# Side chains at the interface of a minibinder and a translation initiation factor

Our target was translation initiation factor 1A 1 from Halobacterium salinarum.

Target sequence: MSDDGGGRKNLRMPEDDEVFAEVTDMLGANRVQVRCADGEERTARIPGRMQKRIWIREDDIVLVEPWDWQDDKADVTWRYEKSDADQLREEGHIE

Starting minibinder sequence: SEEERLIRRLSRRFDRVVENPDEESYEELEAEDPDLQEKLRWEMEDARRKLSPAEMRAMAARLRRNSVRIIRRHLRRKAAEAQ

Here is the predicted structure of the unmutated complex.
């Protein structure tokens, strides 16, 4: 019966090769440890193209693309603002 | 096509790093795609610390077998972010 969709913005959703993740540790050198929605923990890098535009911190919700040649590594592809992450939780897309 | 020529060129430079990870091979790849070079350098340096020589050879062979697919996926992501 809920009608919360009317004022909400459409959030970026993962593409087929992306997964939601939570940043659990900052590792330096533009790398972070992440806990991914598929149950895996990975070390993710923040690609140079993103480093100029975003500031990633512990507990942020991100999208990552696991490397197809090394599944325990990934690239960060998107960072959600806190309010957007809260909306994802409310809508049931993440914990 | 122009895209296919880029993929082949990048794949050759990728394969050169995998076969011989030295400053020249890294520089050649970086000149074409700095982001891809950073990614591959991380993997190669990580592997050197963790893997035996035999495991390194197996990893290198696997990467070379898949380099075209890896590059194609990389370029698709790069193009998507530019839009």
């Amino acid at each position: 019966m809920s009608d919360d969709g009317g004022g909400r913005k459409n959030l970026r959703m993962p593409e087929d090769d992306e997964v939601f993740a939570e940043v659990t540790d900052m590792l330096g050198a533009n790398r972070v440890q992440v806990r991914c929605a598929d149950g895996e923990e990975r070390t993710a890098r923040i690609p140079g193209r993103m480093q100029k535009r975003i500031w990633i911190r512990e507990d942020d919700i991100v999208l990552v693309e696991p490397w197809d040649w090394q599944d325990d590594k990934a690239d960060v592809t998107w960072r959600y603002e806190k309010s957007d992450a809260d909306q994802l939780r409310e809508e049931g897309h993440i914990e | 096509s122009e895209e296919e020529r880029l993929i082949r060129r990048l794949s050759r430079r990728f394969d050169r790093v995998v076969e011989n990870p030295d400053e020249e091979s890294y520089e050649e790849l970086e000149a074409e795609d700095p982001d891809l070079q950073e990614k591959l350098r991380w993997e190669m340096e990580d592997a050197r610390r963790k893997l035996s020589p035999a495991e390194m050879r197996a990893m290198a062979a696997r990467l070379r077998r898949n380099s075209v697919r890896i590059i194609r996926r990389h370029l698709r992501r790069k193009a998507a972010e530019a839009q």

All the structures and binding outcomes here were computed, and none was measured.

## The charged contacts of helices 3 and 4

The first variant modified the binder through K39A, and its predicted affinity fell sharply. In the starting design, Lys39 on binder helix 3 lay against the target's Arg45, Trp67 and Trp69 and formed a salt bridge with its Asp75. With alanine there, the binder could not be placed reliably on the target. A methyl group presumably could not cover the surface that lysine's long chain had reached.

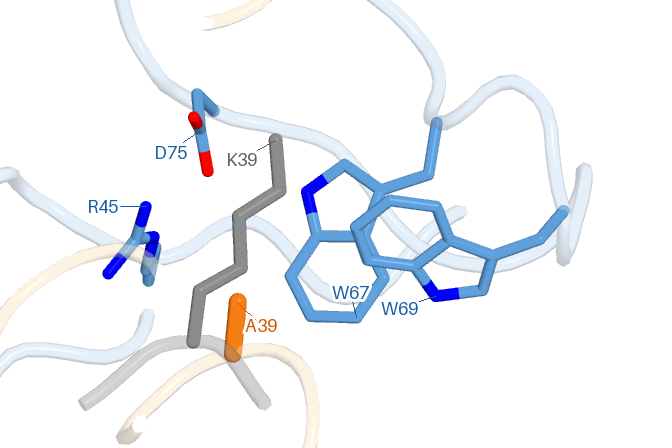
K39A, with the old side chain in gray, the new one in orange, and target residues Arg45, Trp67, Trp69 and Asp75 in blue. Dashes in these pictures mark polar contacts in a single prediction; the text follows the consensus of the predictions, so the two can differ.

Our calculations indicated that D35M+R77N strongly disfavored complex formation. The binder's Asp35, on helix 3, had paired with target Arg45 and Arg49, while its Arg77, on helix 4, had paired with target Glu15, Glu18 and Glu65. Both replacements were neutral, and no dependable complex emerged. Lost charge pairing was a likely cause, though we could not divide the blame between the substitutions.

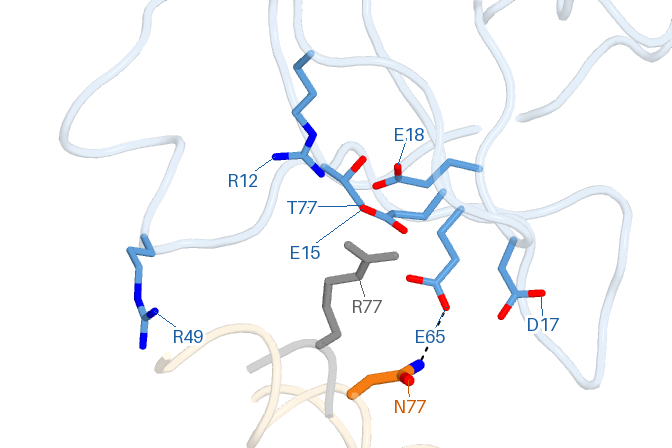
R77N, with target residues including Glu15, Asp17, Glu18 and Glu65.

With E38H, affinity was expected to decrease. Glu38 on binder helix 3 had formed a salt bridge with target Arg45, whereas histidine only grazed that residue and target Arg31. Histidine is mostly uncharged at neutral pH, which probably made it a poor partner for these arginines. The starting design remained the running best.

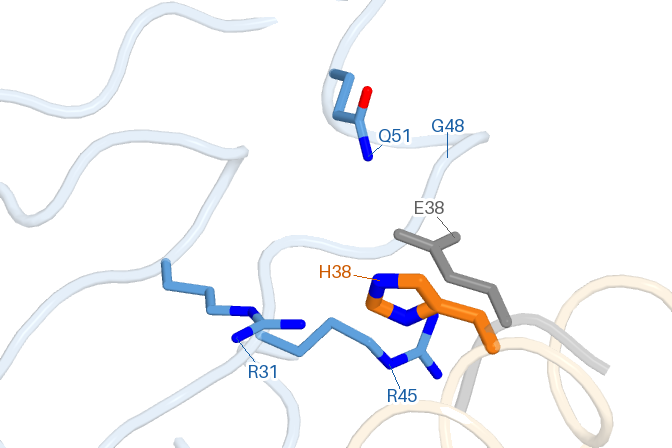
E38H, with target residues Arg31, Arg45, Gly48 and Gln51.

Here was the takeaway for E81G: predicted binding improved. Glu81, near the end of binder helix 4, had rested against target Arg49 in a salt bridge, and glycine made no lasting contact. Elsewhere, binder Leu40 gained packing on target Trp69, and binder Arg77 on target Glu65. But notice that those same shifts had also accompanied E38H, so the contacts did not readily explain the gain. E81G was carried forward in the new running best.

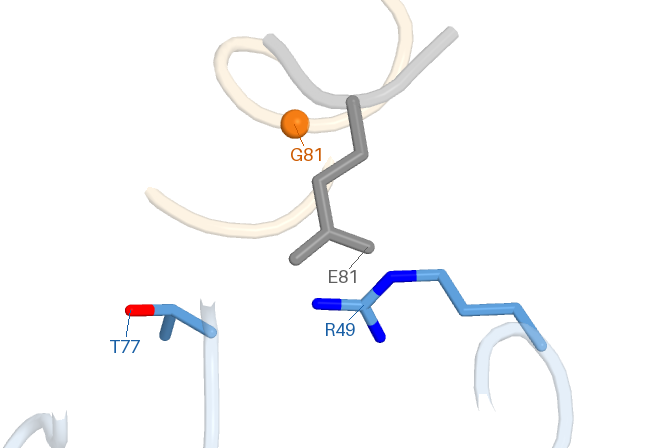
E81G, with target residues Arg49 and Thr77.

Through K39R+R69E the binder was modified again, and its computed affinity fell far below the running best, with no trustworthy arrangement of the complex. The substitution at binder position 39 preserved a positive charge. The other reversed the charge of Arg69 on helix 4, which had formed a salt bridge with target Asp68. Repulsion between acids was a plausible explanation, but this pair did not isolate it.

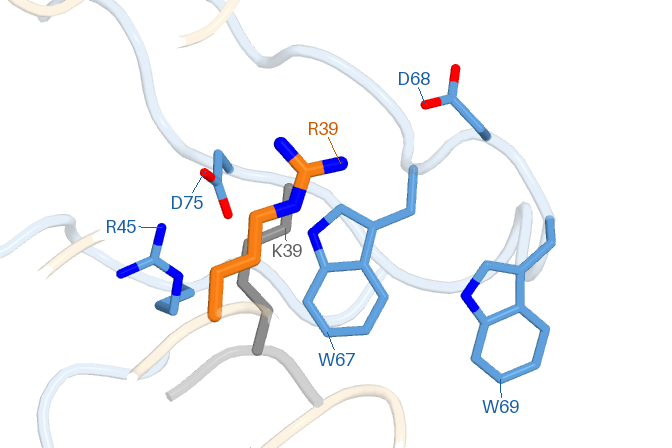
K39R, with target residues Arg45, Trp67, Asp68, Trp69 and Asp75.

The calculations indicated that R77I heavily disfavored the complex. In the running best, binder Arg77 formed salt bridges with target Glu18 and Glu65. Isoleucine still leaned on Glu65 but offered no charge, and a new salt bridge from binder Arg76 to target Asp17 did not make up the difference. This suggested that the acidic patch needed more from position 77 than packing alone.

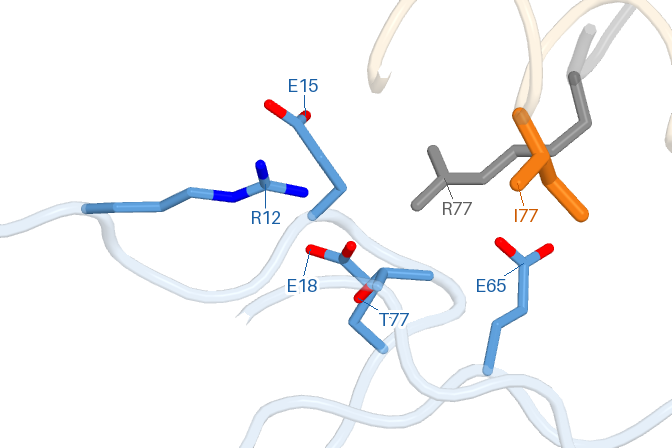
R77I, with target residues Arg12, Glu15, Glu18, Glu65 and Thr77.

## Along helix 3

In the case of K39S, affinity was predicted to decrease steeply. Binder Lys39 had stretched along target Arg45, Trp67 and Trp69, and with serine the binder found no convincing position on the target. Serine is polar, but it is also short and neutral, so polarity alone apparently could not replace lysine's reach and charge.

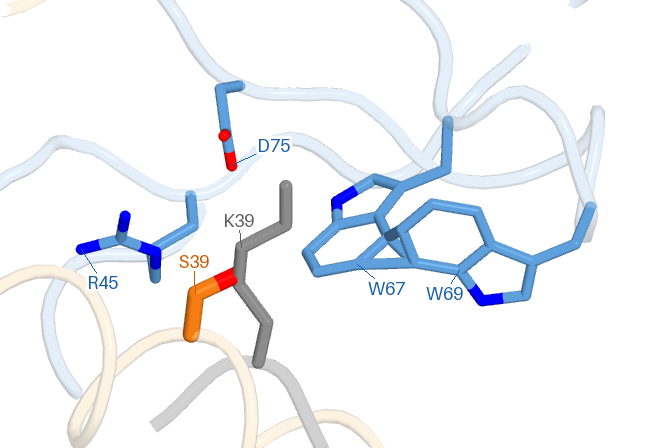
K39S, with target residues Arg45, Trp67, Trp69 and Asp75.

The takeaway for E38T was that modelled binding deteriorated badly. The salt bridge from binder Glu38 to target Arg45 disappeared, and threonine established nothing steady in its place. As with histidine, the missing negative charge probably mattered. Threonine also branches close to the backbone, which tends to suit helices poorly and may have added to the cost.

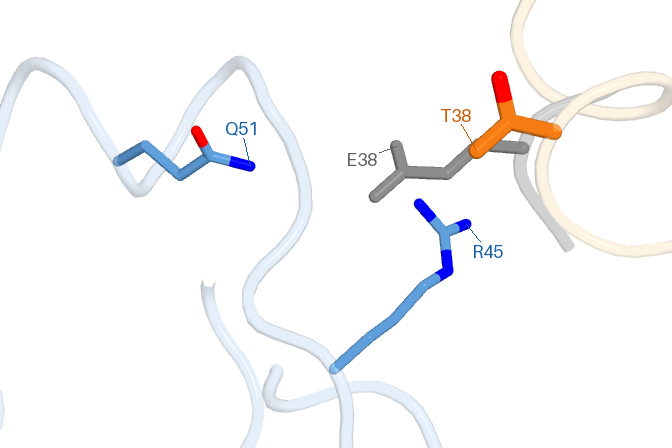
E38T, with target residues Arg45 and Gln51.

When the binder was modified through D35L+K39M, its predicted affinity plunged. Binder Asp35 had been paired with target Arg45, and binder Lys39 with target Asp75. With hydrophobic side chains at both positions, the complex could not be modelled with confidence. Methionine preserved much of lysine's length, so lost charge seemed a reasonable suspect, although either substitution could have been responsible.

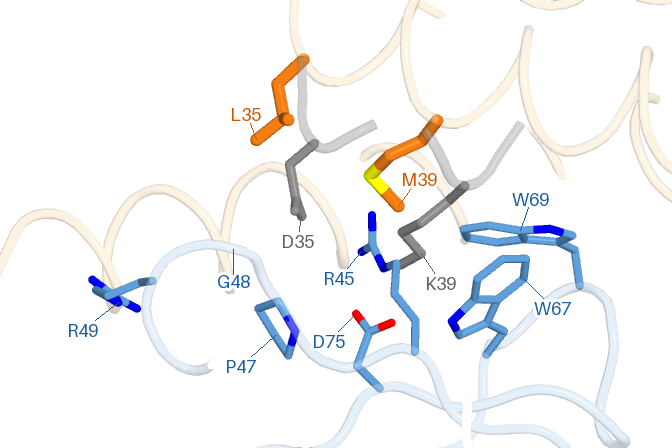
D35L+K39M, with target residues including Arg45, Arg49, Trp67, Trp69 and Asp75.

Our calculations indicated that R49K disfavored complex formation. This was the binder's own Arg49, on helix 3, and neither it nor the lysine kept up any contact with the target. The charge was unchanged too, so the interface gave us no explanation.

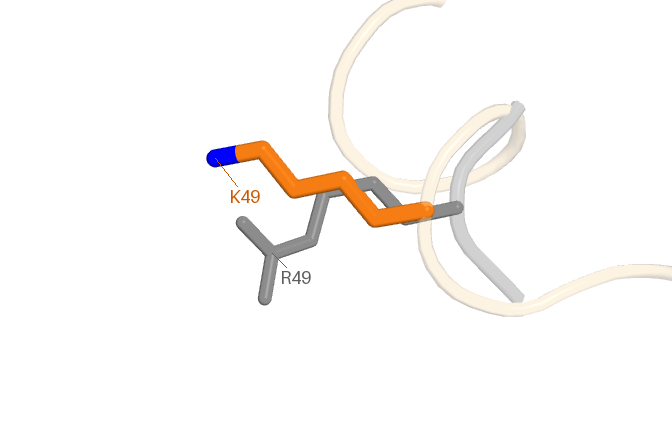
R49K on the binder, with no target residue near enough to be drawn.

With W42Q, affinity was expected to drop a long way. Trp42 on binder helix 3 had spread its ring against target Arg31, Thr43, Arg45, Trp67 and Lys73. Think of what that surface offered: an aromatic neighbor and long, positively charged side chains, both good company for an indole ring. Glutamine left the binder's placement unresolved, probably because it lacked that broad aromatic face. The running best still carried only E81G.

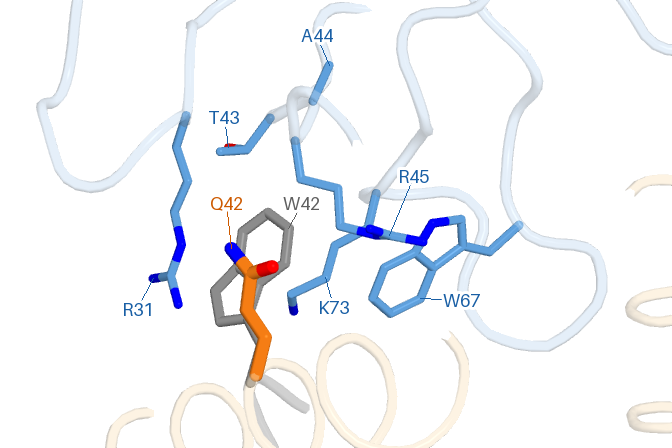
W42Q laid onto the earlier design's pose, with target residues including Arg31, Thr43, Arg45, Trp67 and Lys73.

## The target's tryptophan loop and the binder's scaffold

Here was the takeaway for E43D+M59K: computed binding improved. On binder helix 3, Glu43 had packed against target Trp69 and Gln70 and hydrogen-bonded to Gln70. The shorter Asp43 packed against Trp67 and Gln70, hydrogen-bonded to Trp69, and kept the salt bridge with target Lys73. On binder helix 4, Met59 had made no regular contact, but Lys59 now hydrogen-bonded to target Gln70.

The pair may have satisfied this loop's polar groups more fully, though neither substitution could be credited alone. Both joined E81G in the running best.

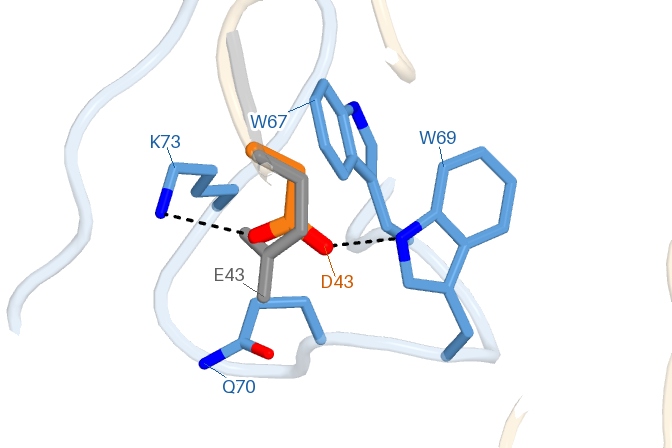
E43D, with target residues Trp67, Trp69, Gln70 and Lys73.

The next modification came through V18A, and predicted affinity fell. Position 18 lay on binder helix 1, where neither valine nor alanine engaged the target. Contacts nevertheless shifted elsewhere, including the loss of the salt bridge between binder Glu38 and target Arg45. A smaller side chain might have altered how the helices sat together, but any such effect was indirect and uncertain.

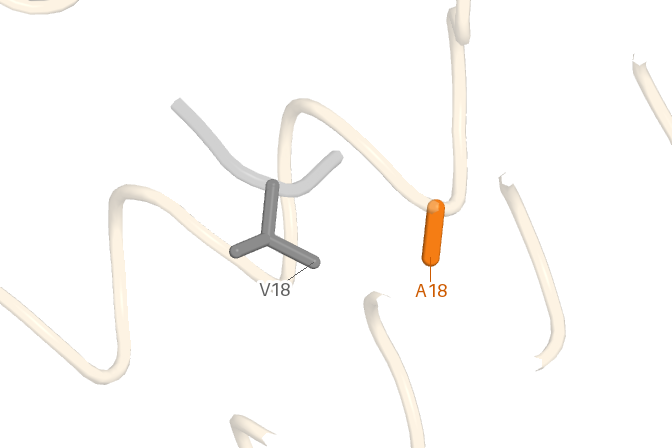
V18A, with the old binder laid onto the new pose and no target residue near enough to be drawn.

Our calculations indicated that L40Y strongly disfavored association. Leu40 on binder helix 3 only brushed target Trp69 in the running best, and tyrosine did no more. New salt bridges even appeared, from binder Arg76 and Arg77 to target Asp17 and Glu15, respectively. The contacts did not account for the loss, although the bulkier ring may have fitted poorly within the binder.

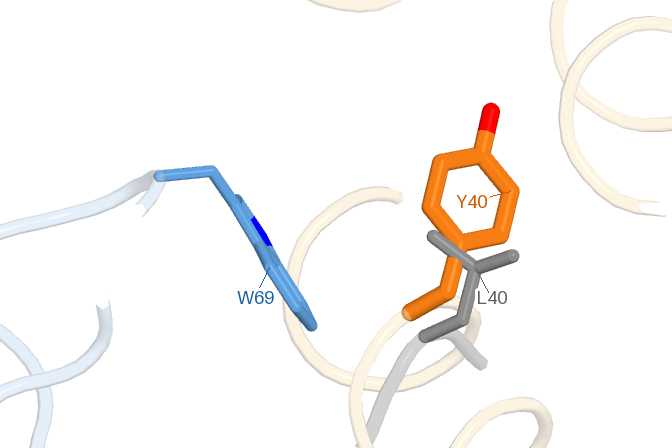
L40Y, with target residue Trp69.

In the case of K39A, now made on this running best, affinity was predicted to decrease. This time the complex could be modelled, and binder Ala39 still touched target Arg45 and Trp67. It gave up lysine's packing on target Trp69 and the salt bridge with target Asp75, while binder Glu38 lost its pairing with Arg45. The penalty was milder than before, but it again suggested that a short side chain left this site underfilled.

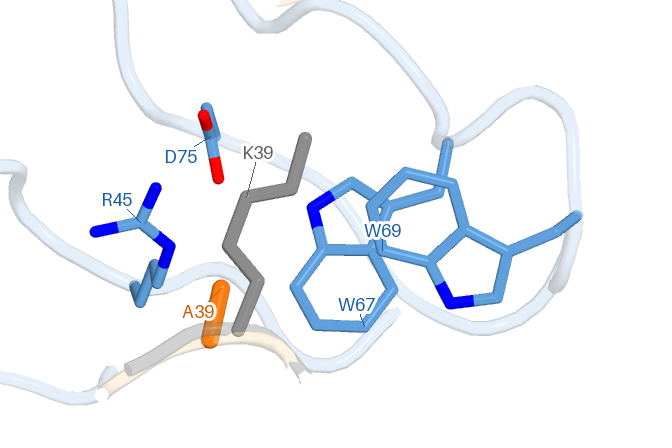
K39A, with target residues Arg45, Trp67, Trp69 and Asp75.

For I70M, the takeaway was that predicted binding deteriorated severely. Ile70 on binder helix 4 had sat against target Trp69, and methionine did the same, so a lost partner could not explain the result. One possibility was shape: the compact, branched isoleucine may have supported the ring better than a flexible methionine could.

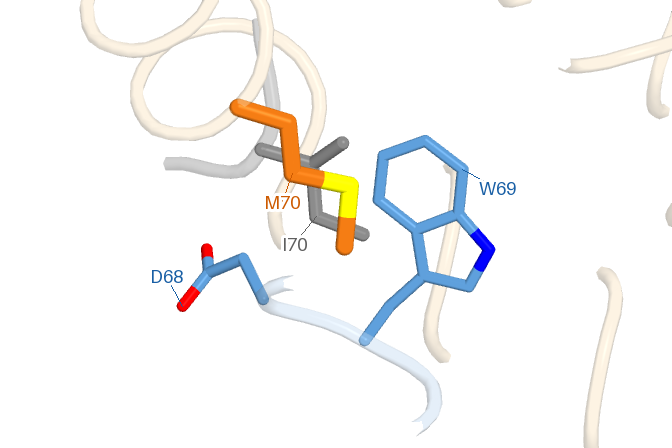
I70M, with target residues Asp68 and Trp69.

## The target's strands and acidic patch

The binder was then modified through K39R alone, and its computed affinity held about steady. Arginine kept lysine's packing against target Arg45, Trp67 and Trp69, but lacked the salt bridge with target Asp75. That bridge therefore seemed dispensable when a long, positive side chain remained. This also cast suspicion on R69E in the earlier pair, although the background had since changed. The running best kept Lys39.

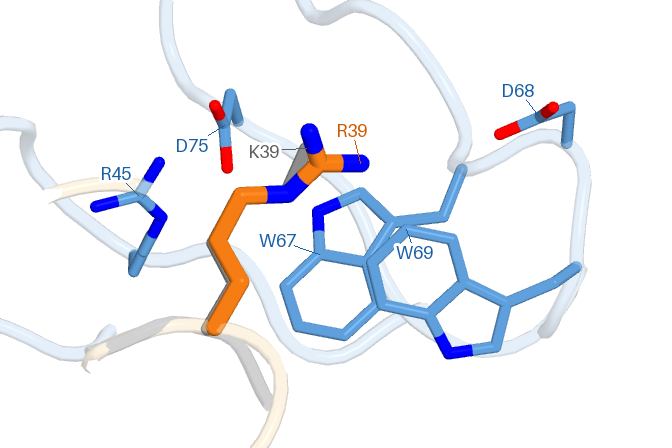
K39R, with target residues Arg45, Trp67, Asp68, Trp69 and Asp75.

The calculations indicated that W42G greatly disfavored complex formation. Glycine removed the whole binder side chain that had lain across target Arg31, Thr43, Arg45, Trp67 and Lys73, and no reliable binding geometry remained. Glycine can also loosen a helix, but glutamine had fared similarly, so the missing ring was the simpler explanation.

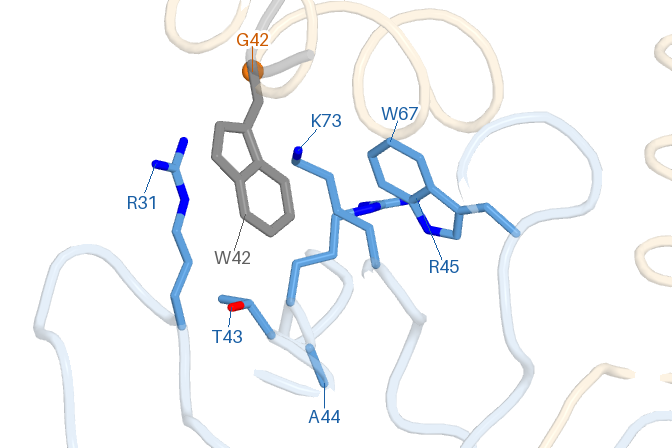
W42G laid onto the earlier design's pose, with target residues including Arg31, Thr43, Arg45, Trp67 and Lys73.

With R77K, affinity was expected to increase. In the running best, Arg77 on binder helix 4 formed salt bridges with target Asp17 and Glu65. Lysine retained the bridge to Asp17 and the packing on Glu65, while giving up the bridge to Glu65. Unlike isoleucine or asparagine, it preserved a positive charge beside these acids. That probably explained why it was tolerated, though the contacts did not show why it did better. R77K was kept.

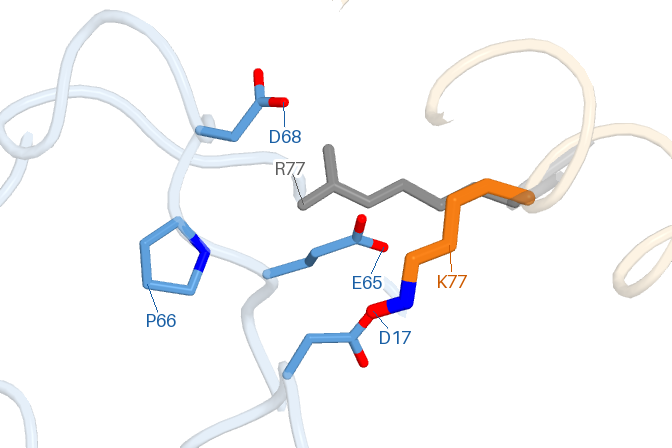
R77K, with target residues Asp17, Glu65, Pro66 and Asp68.

## The interface as a whole

The overall best design carried E43D+M59K+R77K+E81G. It was predicted to bind far better than the starting design, and its interface was modelled with confidence.

Final sequence: SEEERLIRRLSRRFDRVVENPDEESYEELEAEDPDLQEKLRWDMEDARRKLSPAEMRAKAARLRRNSVRIIRRHLRKKAAGAQ

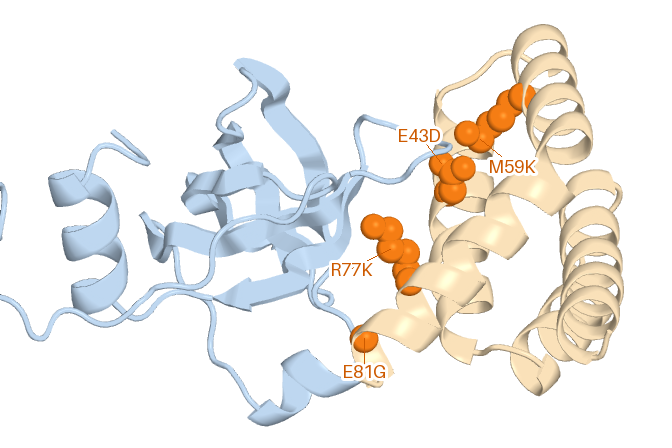
The whole final complex, with the target in pale blue, the binder in pale orange, and the side chains that differ from the start as orange spheres.

So what did this target want from a binder? On helix 3, the predictions favored tryptophan at position 42, lying across the target's strands and Trp67, and a long, positive side chain at 39, either lysine or arginine. Around these they favored acids, most clearly Glu38 facing target Arg45. Binder Asp35 also paired with Arg45, and binder Asp43 and Asp46 with target Lys73, though their separate contributions were not tested.

On helix 4, the predictions favored isoleucine at 70 against target Trp69, and a positive charge at 77 beside target Asp17 and Glu65, with lysine ahead of arginine. They also favored Lys59 together with Asp43 as hydrogen-bond partners for the target's loop, and glycine over glutamate at 81. The best design retained Leu36 and Leu63 against target Trp69, and Arg69 and Arg73 paired with target Asp68.

The changes to avoid, by these predictions, were shrinking binder positions 39 or 42, removing the charge at 38 or 77, and probably placing an acid at 69. Losses at binder positions 18, 40, 49 and 70 added a caution: a substitution could lower predicted affinity even when that residue's own contacts with the target looked unchanged.